The target is an avidin family protein.

Target sequence: MIVFCSAGVSASSIDPPMLGNAKRISGKWVGHYECFDGKTGVTLMLTGHKNGKVEGSFSFYPMSSSADMATGRFALVGFYYYDGSMILDSGAWIEKPEGHETISLRGKVNPEFDTFTGTVPECFNAEFSLEKMQRLHYDKTLD

Starting minibinder sequence: MKRMTFRVYEPPEAFIFMEQLIAAPNVISFDLEDMIDEDGEFALQFTVAFKDLDELYKLLEDTKKRFGIPDSNVKIIEVVQ

The predicted pose of the binder on its target:
């Protein structure tokens, strides 16, 4: 076998993952992280673009019974790279609770686009794990 | 049960449709899910329960016109009355 002929890995003419990889980020991601002594619930709403740009929002809320945990939401901007890494930095506050600062997320998305795991630099590289919801349901009769 | 299934191939445009469906009195409920179509293309697929079909078609057309969404980015898969 000619070693250079195996370069077919480089350029499948039908390689939809490269064209649509970042679009698959799009949707709702749910999980938590622990900073200090409490679990913070996290919901991301993300939009992924073909060029790798990612934007959206970060919503946080208490998961422990602590009465002084706060709810908030801020914008996210970042990038998804073809090696699976994703970096999300905070943008403007949307709903800012008193005494809180935004965070960023550094991690990897699995090849199936259903888990995003990594670390929170602002929280001593605490680990986070988020899962993509496969289906969103809206029922106006329940409102 | 009246329902329509359609796909949107650009995520920002799909989220625009989601907002319009949430706001529309004609829409009873909907599901939104990821999918890879028969050609390997990623899409966001809506399954919408609705009251009146003509009003749903109008909503989709008005949304495409208002937000400059190309017809090629939206594919109606099934309509059940």
């Amino acid at each position: 076998m000619i070693v250079f002929c195996s370069a077919g890995v480089s350029a499948s003419s039908i390689d939809p993952p490269m064209l649509g990889n970042a679009k698959r980020i799009s949707g709702k991601w749910v999980g938590h992280y622990e900073c200090f002594d409490g679990k913070t619930g996290v919901t991301l709403m993300l939009t992924g673009h073909k060029n790798g740009k990612v934007e959206g929002s970060f919503s946080f809320y208490p998961m422990s019974s602590s009465a002084d945990m706060a709810t908030g939401r801020f914008a996210l901007v970042g990038f998804y790279y073809y090696d699976g890494s994703m970096i999300l930095d905070s943008g403007a506050w949307i709903e800012k609770p008193e005494g809180h600062e935004t965070i960023s997320l550094r991690g990897k998305v699995n090849p199936e686009f259903d888990t995003f795991t990594g670390t929170v630099p602002e929280c001593f590289n605490a680990e986070f794990s988020l899962e993509k919801m496969q289906r969103l349901h809206y029922d106006k009769t329940l409102d | 049960m009246k329902r329509m299934t359609f796909r949107v191939y650009e995520p920002p445009e799909a989220f625009i449709f989601m907002e319009q469906l949430i706001a529309a009195p004609n829409v009873i409920s909907f599901d939104l899910e990821d999918m890879i179509d028969e050609d390997g293309e990623f899409a966001l697929q809506f399954t919408v329960a609705f009251k009146d079909l003509d009003e749903l078609y109008k909503l989709l057309e008005d949304t495409k016109k208002r937000f400059g969404i190309p017809d090629s980015n939206v594919k109606i898969i099934e309509v059940v009355q």

Nothing here has been measured in the laboratory: all structures and effects on binding are computed predictions.

Trial 1 makes I22T+F30Y in the starting design, which serves as the template until a variant surpasses it. Both original side chains rest against target Y138, and backbone hydrogen bonds link binder I22 to target K140 and binder F30 to Y138. Judged against the template, the variant's predicted hold on the target is neither appreciably firmer nor looser, and it is set aside. The new residues keep these contacts, and binder F15 gains one with target M45. The site around Y138 seems to tolerate the added hydroxyl groups.

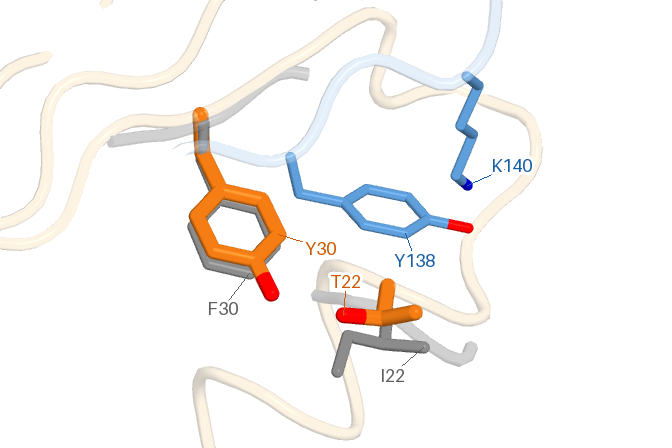
I22T+F30Y beside target Y138 and K140, with old side chains in gray, new ones in orange and target residues in blue. Only one of the repeated predictions is pictured each time, with dashes for its possible hydrogen bonds; the text follows the consensus of the predictions, so the two can differ.

Trial 2, E10M+A24Q, alters two binder loops, where E10 forms a salt bridge with target K23 and A24 has a backbone hydrogen bond to target K140. As modeled, the pair appears to impair binding severely. The variant cannot be placed reliably on the target. Methionine lacks the charge for the salt bridge and glutamine needs more room than alanine, so either could be responsible.

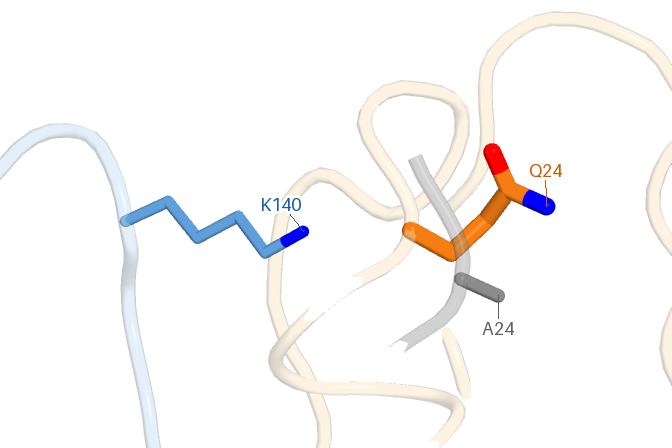
A24Q beside target K140.

Trial 3 is I22V+L32R+F42Q. Binder I22 lies against target Y138, binder L32 pairs its backbone with target L136 and leans on that residue, and binder F42 contacts target K23 and R24. The prediction is a large regression from the template, with no dependable bound structure. Putting a charge beside a leucine and removing an aromatic ring are both plausible causes.

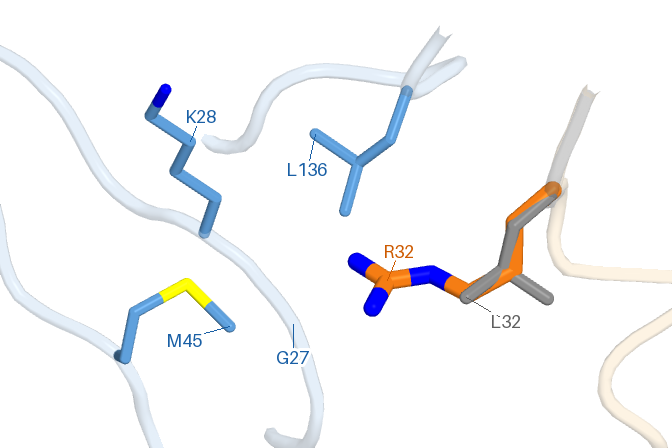
L32R near target G27, K28, M45 and L136, with the variant superimposed on the template's pose.

Trial 4 introduces P12A+S29K+P70S. Binder P12 contacts target T47, binder S29 contacts target D139, and binder P70 has no consistent partner. The predicted affinity is improved, and this variant becomes the template. A12 only grazes T47, K29 lies against D139, and binder F15 now reaches target M45. A lysine beside an aspartate may be electrostatically favorable, although no salt bridge is seen and no single mutation can be credited.

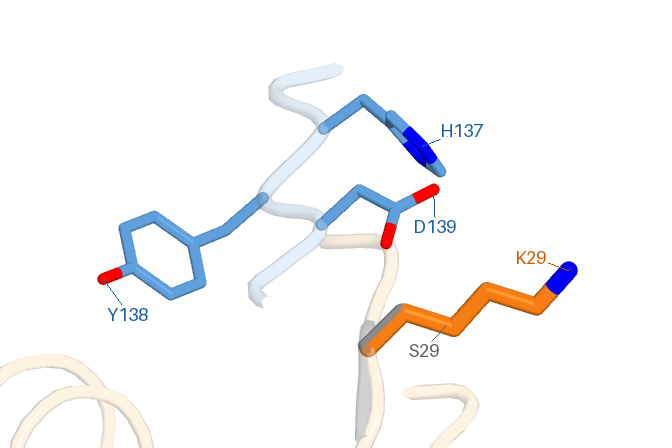
S29K beside target H137, Y138 and D139.

Trial 5, E10D+F15Y, changes the glutamate bridged to target K23 and the ring lying across target S26, M45 and T47. This binder is predicted to be a much weaker hit than the template. D10 makes no lasting contact, probably because its shorter side chain cannot reach the lysine. Y15 keeps M45 but trades its other contacts for hydrogen bonds to the backbone of target G27 and L46, which apparently do not offset the losses.

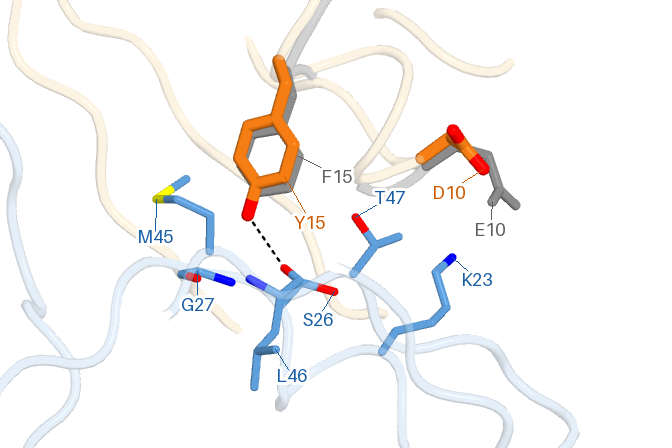
E10D+F15Y among target K23, S26, G27, M45, L46 and T47.

Trial 6 makes L21D+I22W+F42D. Binder L21 and I22, in the first helix, have backbone hydrogen bonds to target K140; I22 also touches target Y138, and binder F42 touches target K23 and R24. The computed hold on the target is far looser than the template's, and the binding geometry is uncertain. Tryptophan may crowd Y138, while aspartate at 42, despite its complementary charge, offers little of the surface that a ring provides.

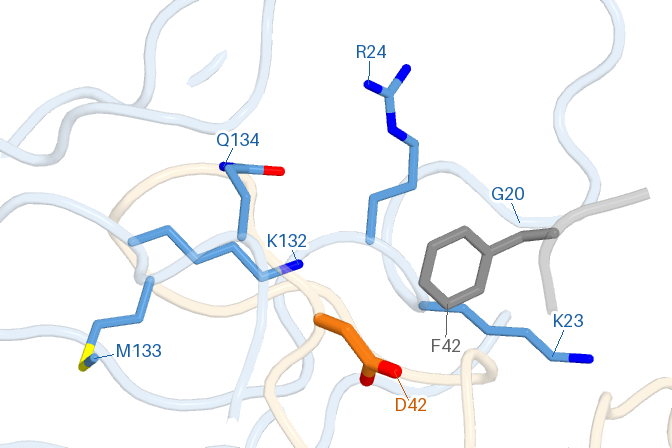
F42D near target G20, K23, R24, K132, M133 and Q134, with the variant superimposed on the template's pose.

Trial 7 is L21F+P25E. Binder L21 bonds to target K140 through the backbone, and binder P25 just brushes the same lysine. In the model, the pair appears to enhance binding, and both mutations join the template. F21 keeps the hydrogen bond and E25 remains a marginal contact, so the contacts do not explain the gain. Longer-range attraction between the glutamate and K140 is one possibility.

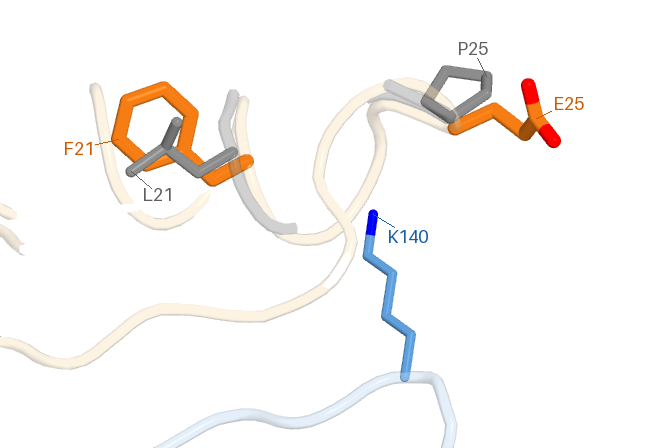
L21F+P25E beside target K140.

Trial 8, L32Y+D34Y, alters the binder's second strand, where L32 pairs with the backbone of target L136 and D34 forms a salt bridge with target K132. The computed result is a steep regression, and no trustworthy complex emerges. Tyrosine at 34 cannot supply the salt bridge, and the two larger side chains may disturb the strand's fit.

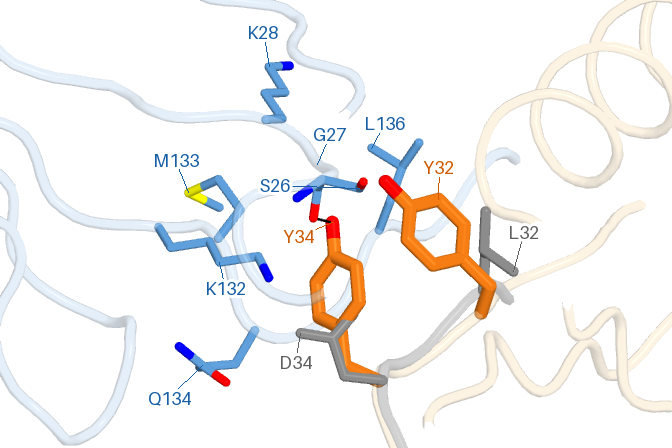
L32Y+D34Y near target S26, G27, K28, K132, M133, Q134 and L136.

Trial 9 introduces F15E+D31I+F42I. Binder F15 covers target S26, G27, M45 and T47; binder D31 touches target R135 and hydrogen-bonds to target H137; binder F42 meets target K23 and R24. Predicted affinity is badly compromised, and the new contacts cannot be assigned. The likely cost is the removal of two aromatic rings and a hydrogen-bonding carboxylate, in unknown proportions.

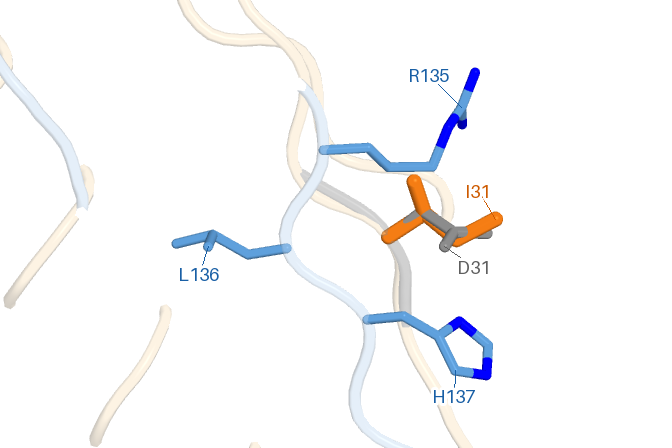
D31I beside target R135, L136 and H137, with the variant superimposed on the template's pose.

Trial 10 makes M18A+F21K+E33Y. Binder M18 lightly touches target M45 and L136, binder F21 bonds to target K140, and binder E33 forms a salt bridge with target R135. The variant is expected to be a far weaker hit. A18 loses contact, K21 only skims K140, and Y33 lies against R135, which now pairs with binder D31 instead. Binder F15 also leaves M45, suggesting that M18 may help support that nonpolar patch.

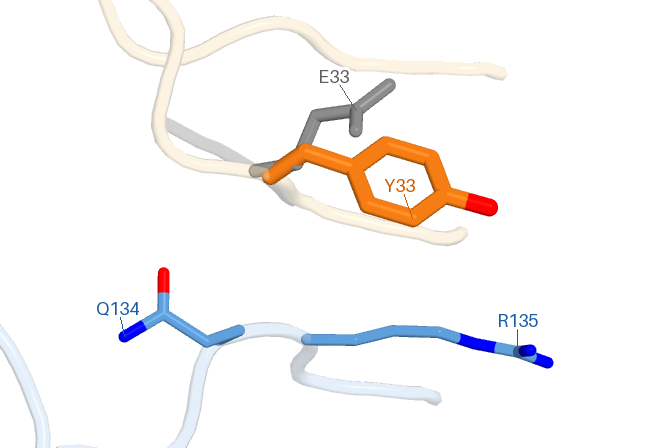
E33Y beside target Q134 and R135.

Trial 11, E10Q+A24F, returns to the glutamate paired with target K23 and the alanine bonded to target K140. Relative to the template, the modeled hold is much looser. F24 retains the backbone hydrogen bond, but Q10 scarcely reaches K23. Glutamine is similar in size to glutamate, which points to the missing charge, although the bulk added at 24 may also matter.

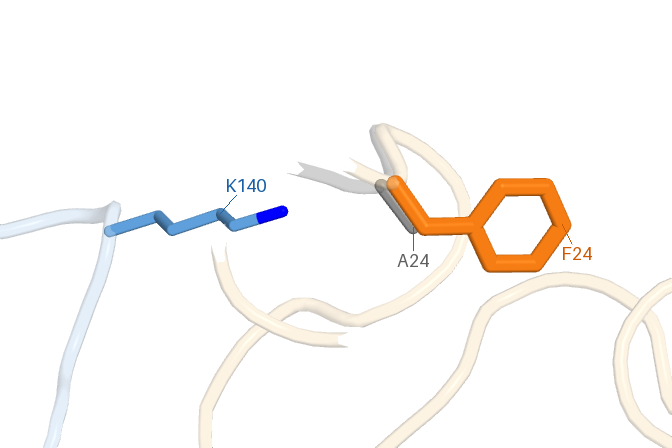
A24F beside target K140.

Trial 12 is F21L+I22V+D31Y. Binder F21 and I22 bond to target K140, I22 also meets target Y138, and binder D31 contacts target R135 and H137. The combination is predicted to impair binding. L21 and V22 preserve their contacts and binder M18 gains one with Y138, while Y31 touches both partners but lacks the hydrogen bond to H137. That loss may contribute, as may the smaller side chain at 22 or the reversal of L21F.

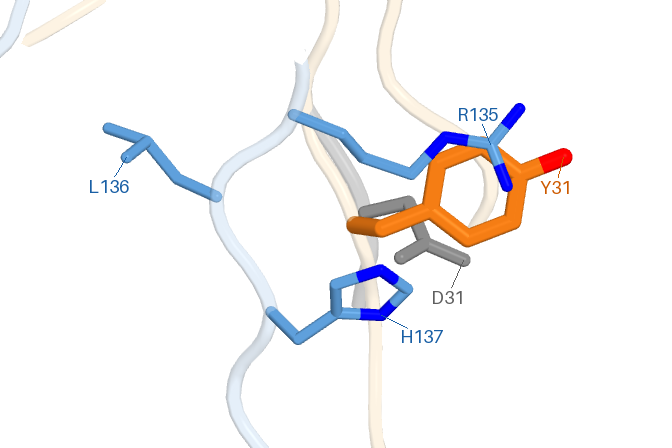
D31Y beside target R135, L136 and H137.

Trial 13, A24E+F42M, replaces the alanine bonded to target K140 and the ring against target K23 and R24. The model gives a large regression from the template. Both new residues keep those contacts, and the salt bridge to target R135 shifts from binder E33 to D31. These modest differences do not readily explain so large a drop.

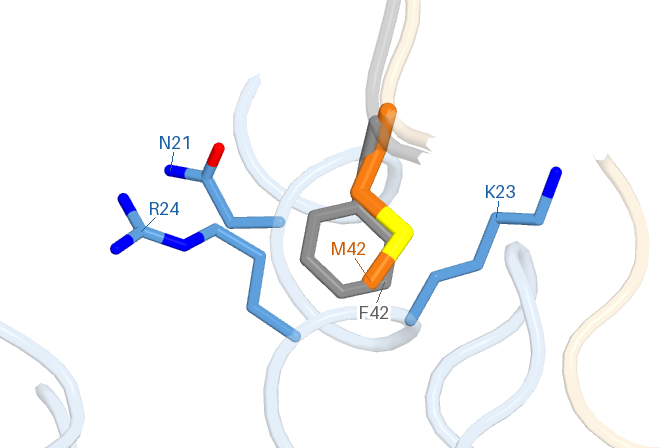
F42M beside target N21, K23 and R24.

Trial 14 introduces P11E+A23K+D34E. Binder P11 sits against target K23 and S26, binder A23 grazes target K140, and binder D34 is bridged to target K132. Computed affinity is heavily compromised, with no reliable placement of the binder. Possible causes include losing a rigid proline at the start of the helix and bringing a positive charge close to K140.

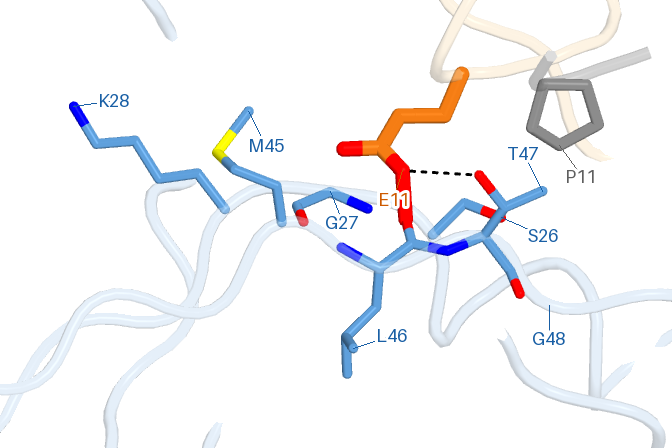
P11E near target S26, G27, K28, M45, L46, T47 and G48.

Trial 15 makes A24W+F42E, again changing the loop residue bonded to target K140 and the strand residue against target K23 and R24. The prediction is a much weaker hit whose bound arrangement is unresolved. Tryptophan may be too large for the loop. As in trial 6, an acid at 42 does not rescue the variant, despite the basic residues opposite.

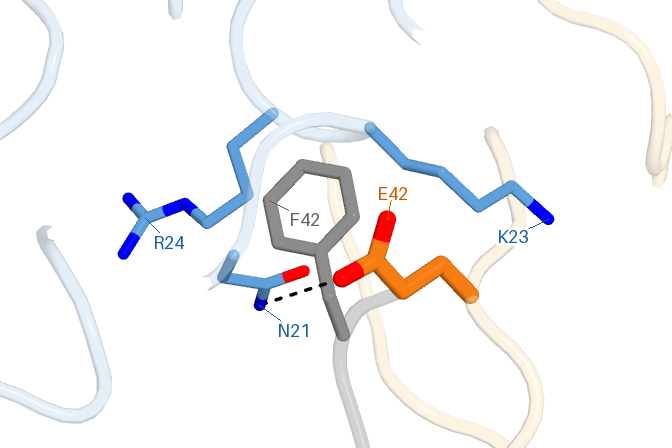
F42E beside target N21, K23 and R24.

Trial 16 is F15E+L32F. Binder F15 spans target S26, G27, M45 and T47, and binder L32 pairs with the backbone of target L136. The predicted hold is far looser than the template's. E15 keeps M45 and forms a salt bridge with target R73, while F32 retains the pairing and rests against target M133, R135 and L136. Binder Y9, E10 and P11 all lose target K23, which pairs with binder E41 instead. The binder seems to shift, gaining new contacts at the expense of more useful ones.

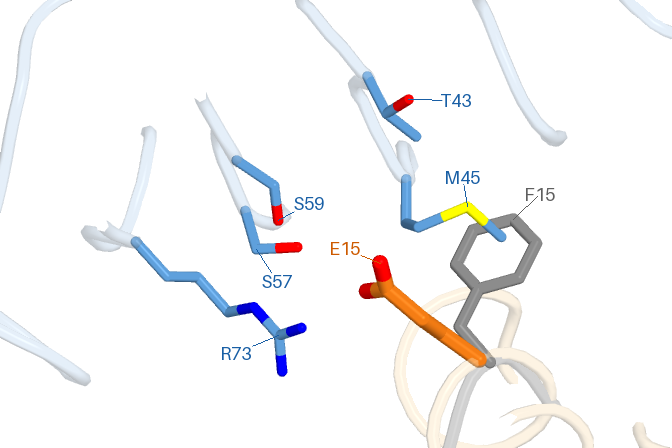
F15E near target T43, M45, S57, S59 and R73, with the template binder superimposed on the new pose.

Trial 17, I22L+K29R+L32E, changes the residues that meet target Y138 and K140, D139, and the L136 backbone, respectively. A large regression is predicted. All three positions keep their contacts and binder M18 gains Y138, but binder F15 loses target M45 and the salt bridge to target R135 moves from binder E33 to D31. A carboxylate beside nonpolar L136 is a likely liability, though it is not tested alone.

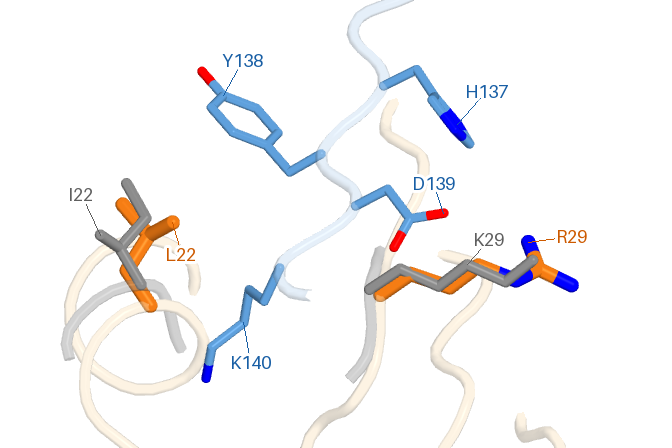
I22L+K29R beside target H137, Y138, D139 and K140.

Trial 18 makes F21S+F30I. Binder F21 bonds to target K140, and binder F30 meets target Y138 with both backbone and side chain. Modeled affinity is compromised. Those contacts persist and binder K29 gains a salt bridge with target D139, but binder F15 loses target M45. The smaller side chains may pack less fully and let the helix settle differently.

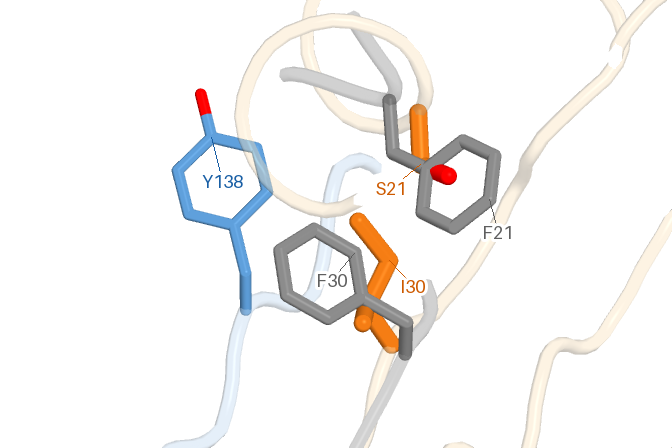
F21S+F30I near target Y138.

Trial 19, Y9F+L32Y, changes two residues with backbone hydrogen bonds, to target K23 and L136 respectively. The variant is computed to be a far weaker hit than the template. Both bonds survive and Y32 lies against L136, but binder D31 loses its hydrogen bond to target H137. The larger ring may disturb the adjoining strand, although an effect of Y9F cannot be excluded.

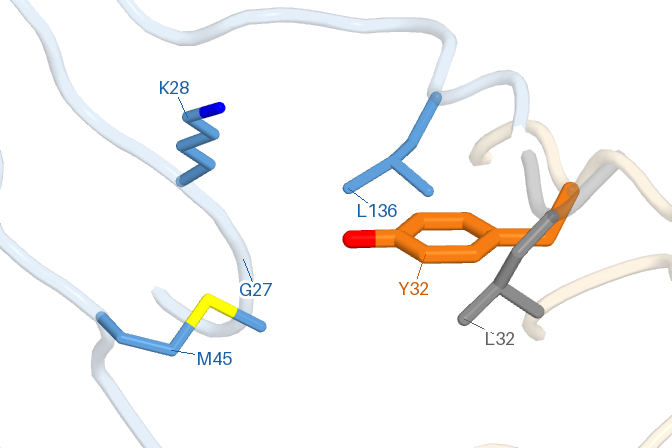
L32Y near target G27, K28, M45 and L136.

The best design by prediction is the template established in trial 7, which carries P12A+L21F+P25E+S29K+P70S. It ranks above the starting design, and its interface is modeled with confidence.

Final sequence: MKRMTFRVYEPAEAFIFMEQFIAAENVIKFDLEDMIDEDGEFALQFTVAFKDLDELYKLLEDTKKRFGISDSNVKIIEVVQ

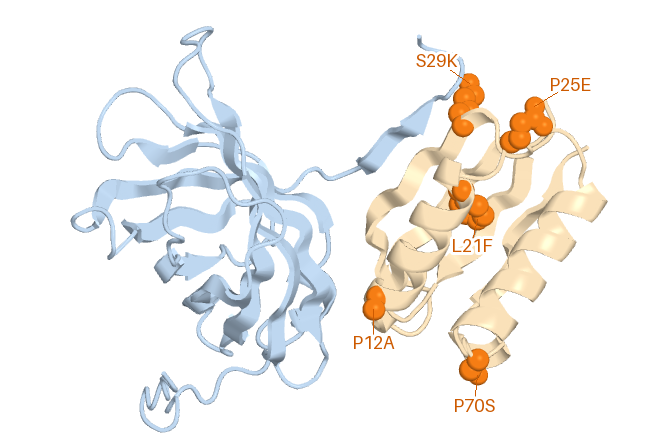
The final complex, with the target in pale blue, the binder in pale orange and side chains that differ from the start as orange spheres.

The predictions favor a binder whose strand pairs with target L136, Y138 and K140 through the backbones of binder L32, F30 and I28, while binder positions 21, 22, 24 and 27 add backbone hydrogen bonds to K140. Charges along this strand complement the target: binder D31 faces target H137 and R135, binder E33 faces R135, binder D34 faces target K132, and binder K29 faces target D139. Binder I22 and F30 rest against Y138, where threonine and tyrosine together are also tolerated.

On the adjoining surface, the predictions favor glutamate at binder position 10, with the length and charge to reach target K23, followed by proline at 11. They also favor phenylalanine at 15, over target S26, G27, M45 and T47, and at 42, against target K23 and R24.

The changes to avoid, by these predictions, are charged or aromatic residues at binder position 32, larger residues at 24, and replacement of E10, F15 or F42. Every variant carrying one falls far behind, although each also carries other mutations, so the individual preferences are inferred. The predicted gains come from mutations around the edges of the interface that leave the strand pairing, salt bridges and aromatic contacts in place.